Engineer: The target is a ParE-like toxin domain-containing protein from Enterobacterales.

Target sequence: MQLAEFRICQRATPSVVRKATRFIAAWQRGERIYKRLQTNGYIKIDIGPFWRLLSKDGGGHWHLMSHEAYNREIKK

Starting nanobody, numbered sequentially: EVQLVESGGGLVQAGGSLRLSCVASGIDLSTRFMAWYRQPPGNERDWVATIYRGSINYADSVKGRFTVSRDNAKNTLYLQMNSLEPEDTATYYCWDIMNDIWGQGTLVTVSS

This is the structural model for those sequences.
Amino acid sequence: MQLAEFRICQRATPSVVRKATRFIAAWQRGERIYKRLQTNGYIKIDIGPFWRLLSKDGGGHWHLMSHEAYNREIKK
Amino acid sequence: EVQLVESGGGLVQAGGSLRLSCVASGIDLSTRFMAWYRQPPGNERDWVATIYRGSINYADSVKGRFTVSRDNAKNTLYLQMNSLEPEDTATYYCWDIMNDIWGQGTLVTVSS
Repeated sequence: MQLAEFRICQRATPSVVRKATRFIAAWQRGERIYKRLQTNGYIKIDIGPFWRLLSKDGGGHWHLMSHEAYNREIKK
Repeated sequence: EVQLVESGGGLVQAGGSLRLSCVASGIDLSTRFMAWYRQPPGNERDWVATIYRGSINYADSVKGRFTVSRDNAKNTLYLQMNSLEPEDTATYYCWDIMNDIWGQGTLVTVSS
């Protein structure tokens, strides 16, 4: 299974990047490890307290970002 | 067996340029999710750039100075480094993210 496209948006350690690949793969297998944002319909996956995967298109493209960058992004 | 071998590192003065190579064997790089990371002396590995399919992304600290490219015929990933600064001094690694395979690294030293 080819992993969905995702981009690193902040300085992520290799450990965080590897976790992100595993969470995206789990999403592709149909696991419900995401939350849907009510205000805009985006979906997110939490990677510990400090990192987020955000998709604005229902899981086609994911962005790995710090939780601070995520909070700014969803206010737009 | 899968191997990544970096080369092209060396000593260069500030403002100079180097091109690093990452030659792959045992895999086809053309569609692989690859990254460049660097490890400054006494520090942890730090993200430089990522290439996946049609997307290339750079850390803010290198954007505009570093360029990633891929030569599929040679199964080689490149990192062109221009306008080098002493803070770019590090061992540079290529990484096959999905296979979790690293090269052995190539040392870049930028003197003032």

Analyst: All structures and binding outcomes here are computed predictions, not measurements.

Engineer: In the first trial, the binder's R53, in CDR2, forms a salt bridge with target E5. Evaluate R53D: better binder, worse, or equivalent?

Analyst: Worse, by prediction. D53 finds no steady contact, and hydrogen bonds to target L3 and R18 disappear. Losing the bridge and placing an acid near E5 probably both hurt.

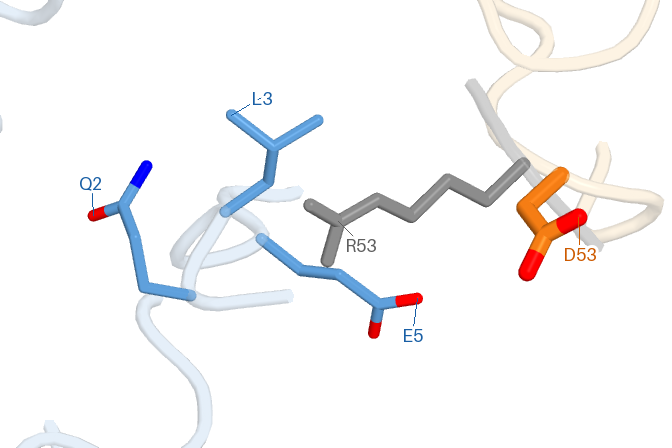
R53D near target Q2, L3 and E5, with the old side chain gray, the new one orange and target residues blue. In every panel, a dashed line is a polar contact in that particular model; some don't hold up in repeat predictions, and the text doesn't count them.

Engineer: Binder N57 rests against target R7. In CDR3, W95 covers target P14, V17 and R18, and D100 pairs with R18. Does N57Y+W95F+D100N compromise recognition?

Analyst: Yes, severely, in the prediction. No reliable binding arrangement emerges. A smaller ring and a lost charge could weaken the hold on the target's helix, but the three effects can't be separated.

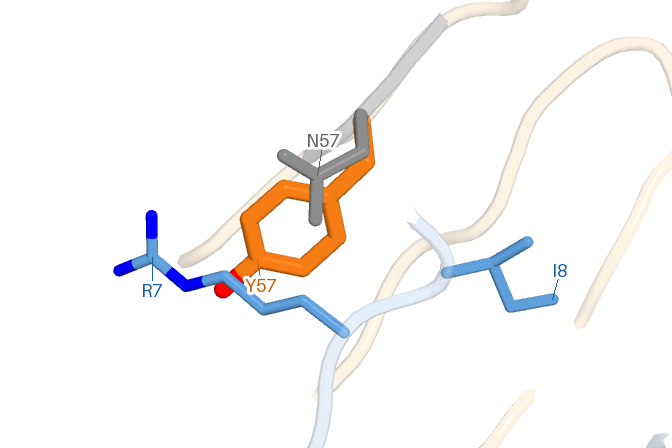
N57Y overlaid on the parent pose, beside target R7 and I8.

Engineer: So if D100W alone replaces the binder's acid facing target R18, does binding go down?

Analyst: Yes, predicted binding drops sharply, with no dependable pose. Tryptophan cannot form the salt bridge, and its bulk may not fit.

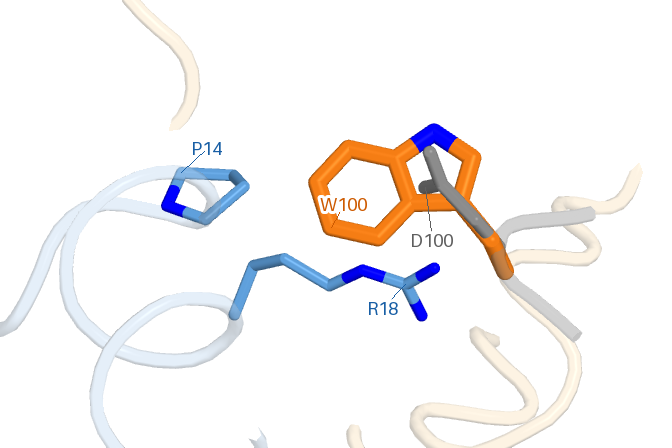
D100W near target P14 and R18.

Engineer: In the binder's CDR1, T31 has no steady contact and F33 touches target F6. M98, in CDR3, meets target L3 and T21, and its backbone bonds to R18. Does T31I+F33Y+M98F improve binding?

Analyst: No, it is predicted to bind worse. I31 stays unengaged, Y33 hydrogen-bonds to target F6's backbone, and F98 also reaches F6. However, the backbone bonds from binder 97 and 98 to target R18 vanish, which may outweigh those gains.

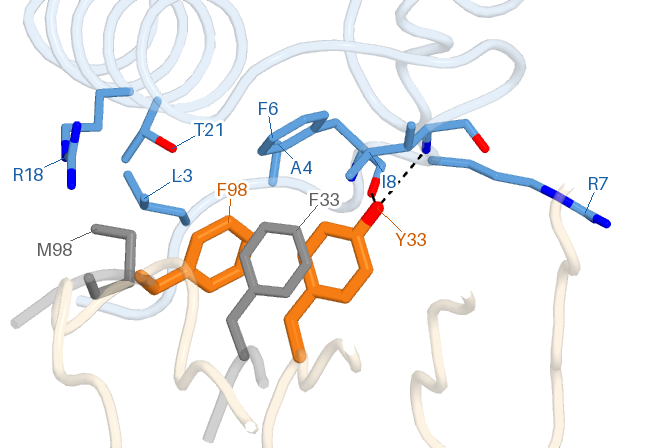
M98F and F33Y among target L3, F6, R18 and T21.

Engineer: Back to binder R53, the partner of target E5. Up, down, or flat after R53Y?

Analyst: Down, in the model. Y53 lies against target L3, and the binder shifts: F33 reaches target T21 and I24, while framework Y37 leaves A12 and P14. As with R53D, losing the salt bridge is a plausible cost.

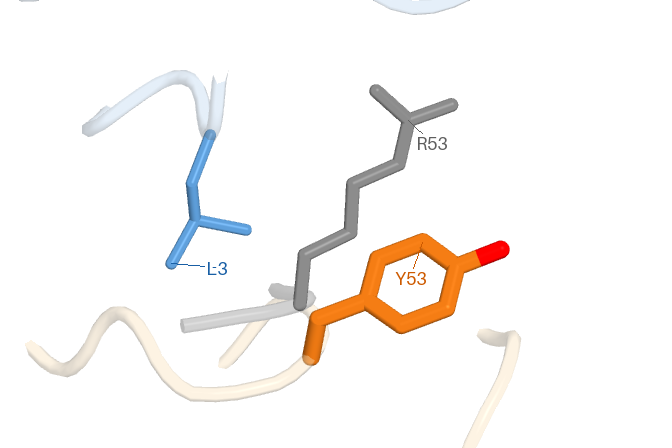
R53Y beside target L3, with the old binder overlaid on the new pose.

Engineer: Binder Y52 touches target E5 and hydrogen-bonds to L3's backbone. Is Y52E likely to gain or lose affinity?

Analyst: Likely neither; predicted affinity holds. E52 forms a salt bridge with target R7, but CDR3 loses its backbone bonds to R18, so the changes may cancel.

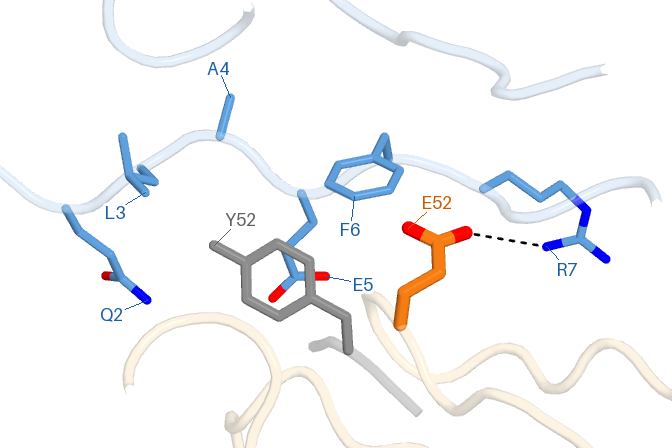
Y52E near target L3, E5 and R7.

Engineer: Evaluate N57A, at the CDR2 position lying against target R7: better, worse, or equivalent?

Analyst: A better binder by prediction, so this becomes the parent sequence. A57 still touches R7, and the pose shifts. Binder F33 gains target T21 and I24, and W47 gains R7, while Y37 lets go of A12 and P14. The smaller side chain may let CDR2 settle against the target's strand. R53Y produces a similar shift, so movement alone doesn't explain the gain.

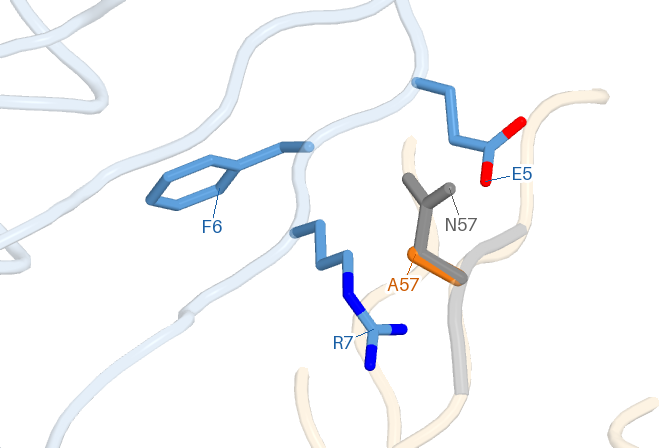
N57A near target E5, F6 and R7, with the old binder overlaid on the new pose.

Engineer: Binder G54 only grazes target L3. Does G54F compromise recognition?

Analyst: No, predicted recognition is about the same. The ring settles on L3, perhaps too peripherally to matter, and the parent sequence keeps glycine.

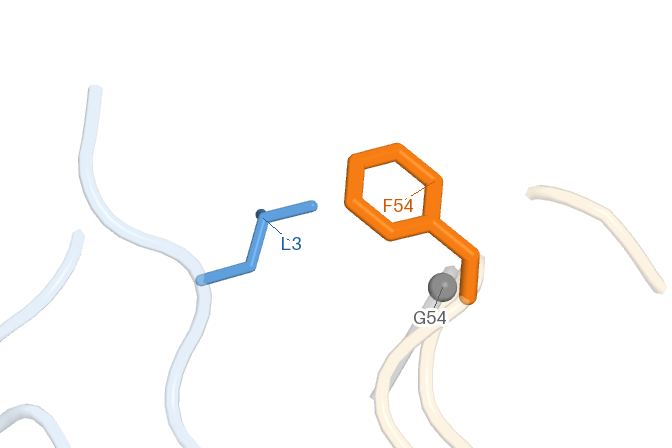
G54F beside target L3.

Engineer: Binder I56 brushes target E5, W95 covers P14, V17 and R18, and M98 now meets T21 and R22. With I56Q+W95V+M98H, does binding go down?

Analyst: Yes, steeply, in the prediction, leaving no trustworthy pose. Valine offers far less surface than tryptophan and histidine is more polar than methionine, but no single replacement can be blamed.

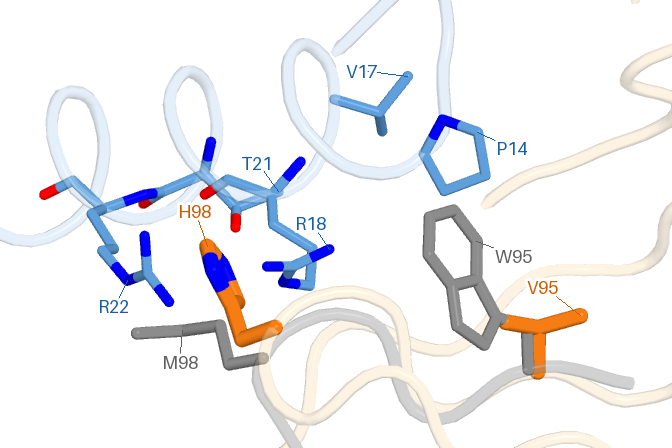
M98H and W95V overlaid on the parent pose, near target P14, V17, R18, T21 and R22.

Engineer: Binder Y58 hydrogen-bonds to target R7 through its own backbone. Does Y58Q make it bind better?

Analyst: No, modelled binding is worse. That bond survives, but framework D46 loses its salt bridge with target R11. The ring may support the binder's local shape, though the contacts don't show how.

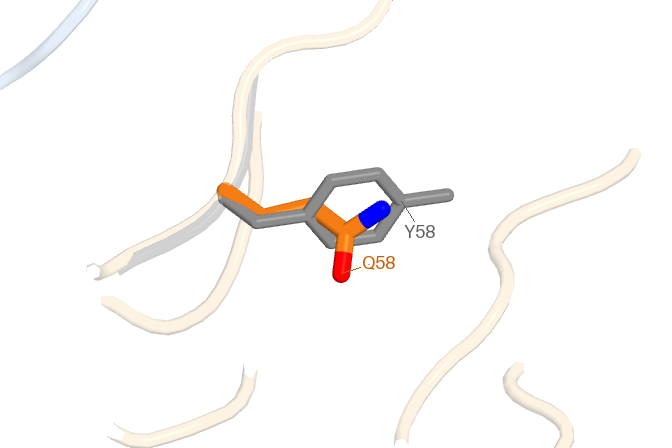
Y58Q, with no target residue close enough to draw.

Engineer: Binder I56 has only a glancing contact with target E5. Up, down, or flat after I56V?

Analyst: Flat, as predicted binding goes. Valine also just skims E5, so trimming one carbon seems unimportant. I56 stays.

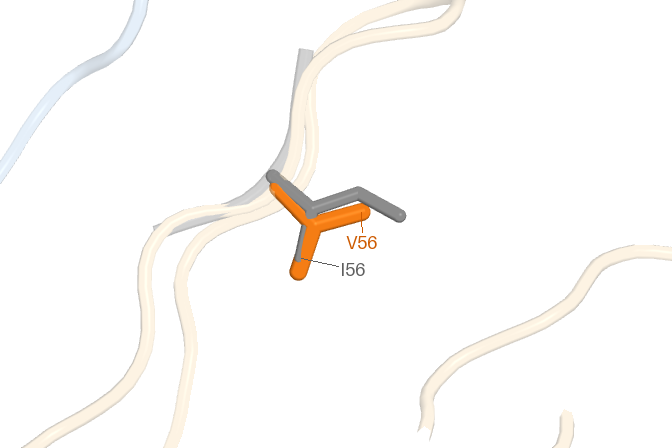
I56V, with no target residue within drawing range.

Engineer: At that same binder position bordering target E5, assess I56K: affinity gained or lost?

Analyst: It is expected to lose affinity. Lysine forms no salt bridge with E5, and the pair between binder D46 and target R11 breaks. The position may prefer a branched, nonpolar residue; the distant loss is unexplained.

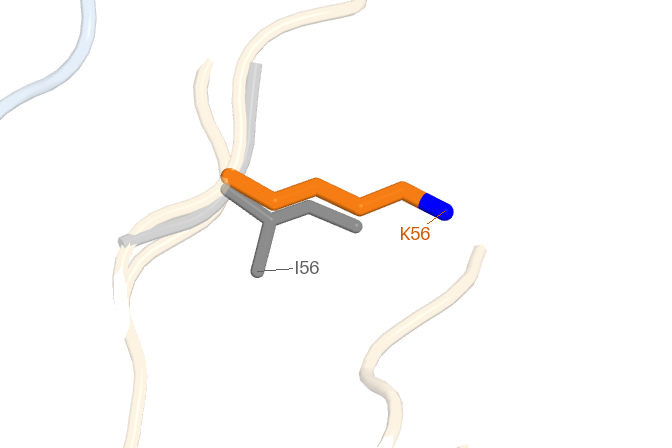
I56K, with no target residue near enough to show.

Engineer: Binder T50 sits against target F6 and hydrogen-bonds to its backbone. Evaluate T50E.

Analyst: A far worse binder by prediction, without a credible pose. A longer, charged side chain probably fits poorly where a small hydroxyl meets the backbone beside an aromatic ring.

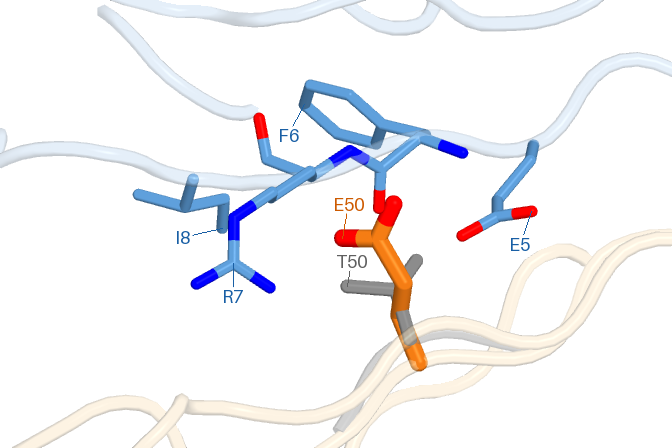
T50E overlaid on the parent pose, near target E5, F6, R7 and I8.

Engineer: Binder M98 contacts target T21 and R22. Does M98L compromise recognition?

Analyst: No, predicted recognition improves, and L98 joins the parent sequence. It keeps both contacts, while binder I97 regains its backbone bond to target R18, and F33 reaches A25. Compact, less flexible leucine may seat CDR3 better on the helix.

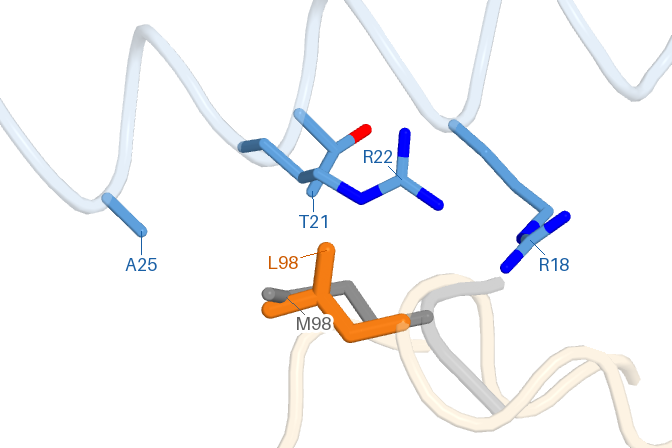
M98L near target R18, T21, R22 and A25.

Engineer: Binder F33 now lies on target T21, I24 and A25, Y52 touches L3 and Q28, and Y58's backbone bonds to R7. If I introduce F33Y+Y52L+Y58F, does binding go down?

Analyst: No, it is predicted to go up, and all three enter the parent sequence. Y33 hydrogen-bonds to target Q28, L52 nestles against F6 and I24, and F58 keeps the R7 bond. A new polar contact beside nonpolar packing could explain it, but the credit can't be divided. F33Y also appears in the earlier, unfavorable combination, so context may matter.

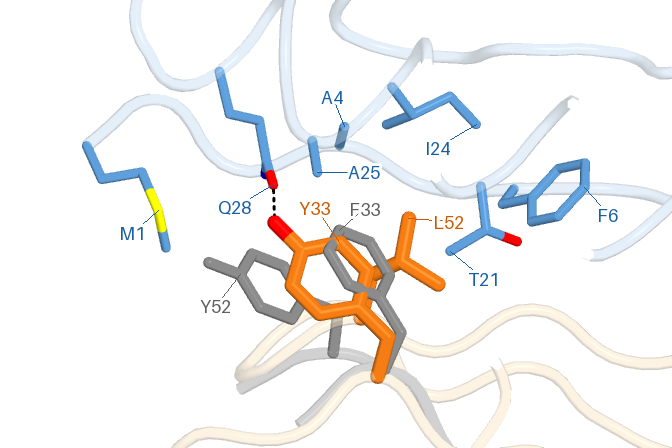
F33Y and Y52L among target F6, T21, I24, A25 and Q28.

Engineer: Binder L52 touches target F6 and I24. S55 meets A4 and E5, bonding to A4's backbone. L98 meets T21 and R22, with a backbone bond to R18. Does L52F+S55R+L98F improve binding?

Analyst: No, predicted binding is far worse. R55 pairs with target E5, F52 moves onto E5, and F98 contacts L3, F6 and T21. The binder shifts, and Y33 abandons target T21, A25 and Q28 for F6. The combined bulk may dislodge the parent's fit.

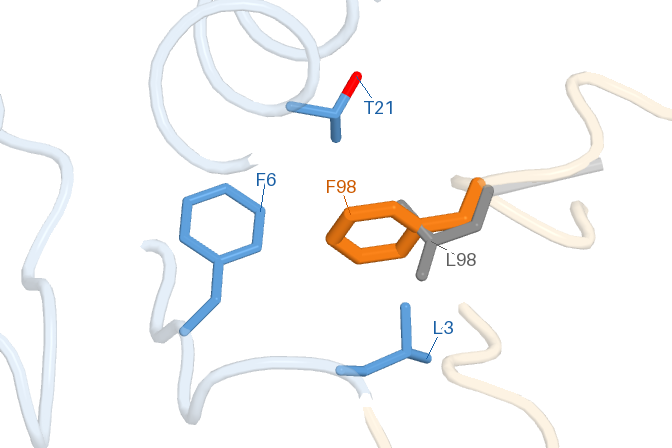
L98F near target L3, F6 and T21, with the old binder overlaid on the new pose.

Engineer: Binder Y33 holds target T21, A25 and Q28. I97 covers V17, R18 and T21, and D100 pairs with R18. Up, down, or flat after Y33H+I97V+D100W?

Analyst: Far down in the prediction, with no convincing pose. D100W is damaging alone in the starting design and may suffice here, so the other two can't be judged.

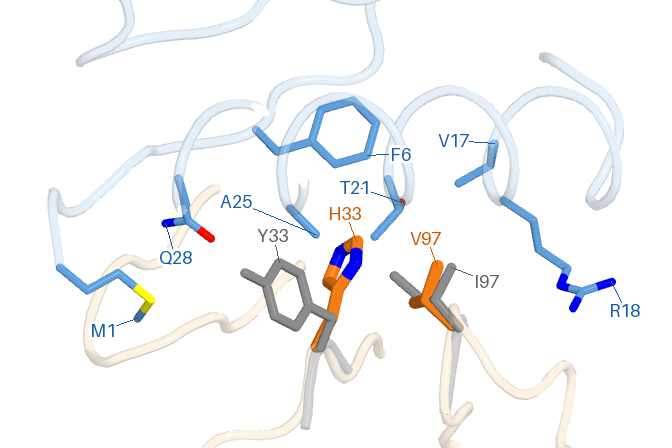
I97V and Y33H overlaid on the parent pose, near target V17, R18, T21, A25 and Q28.

Engineer: Which design comes out best overall?

Analyst: The one carrying F33Y+Y52L+N57A+Y58F+M98L. It is predicted to bind far better than the start, with a confidently modelled interface.

Final sequence: EVQLVESGGGLVQAGGSLRLSCVASGIDLSTRYMAWYRQPPGNERDWVATILRGSIAFADSVKGRFTVSRDNAKNTLYLQMNSLEPEDTATYYCWDILNDIWGQGTLVTVSS

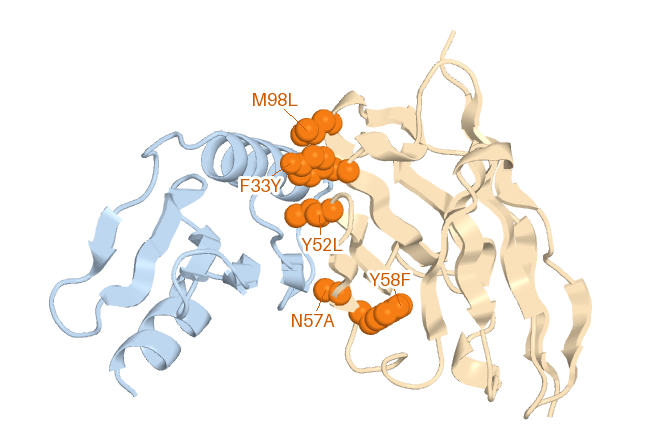
The final complex, with the target pale blue, the binder pale orange and the changed side chains as orange spheres.

Engineer: What does this target want from a binder?

Analyst: The predictions favor gripping its helix and strand together. On the helix, binder W95, I97, L98 and W102 provide nonpolar cover from target P14 to R22. Target R18 takes an acid at binder 100 and backbone bonds from 97 and 98, while Y33 reaches Q28.

Along the strand and adjoining loops, they favor small hydroxyl residues at binder 50 and 55 for backbone hydrogen bonds, alanine at 57 and an aromatic at 58. Binder L52 spans target F6 and I24, and framework W47 covers R7 and I8. Binder D46 and D60 pair with target R11 and R7.

They disfavor glutamate at binder 50, tryptophan at 100, lysine at 56, glutamine at 58 and, at least in the starting pose, aspartate or tyrosine at 53. Combinations that shrink W95 or put a ring at 98 also fare poorly, though their individual effects remain uncertain.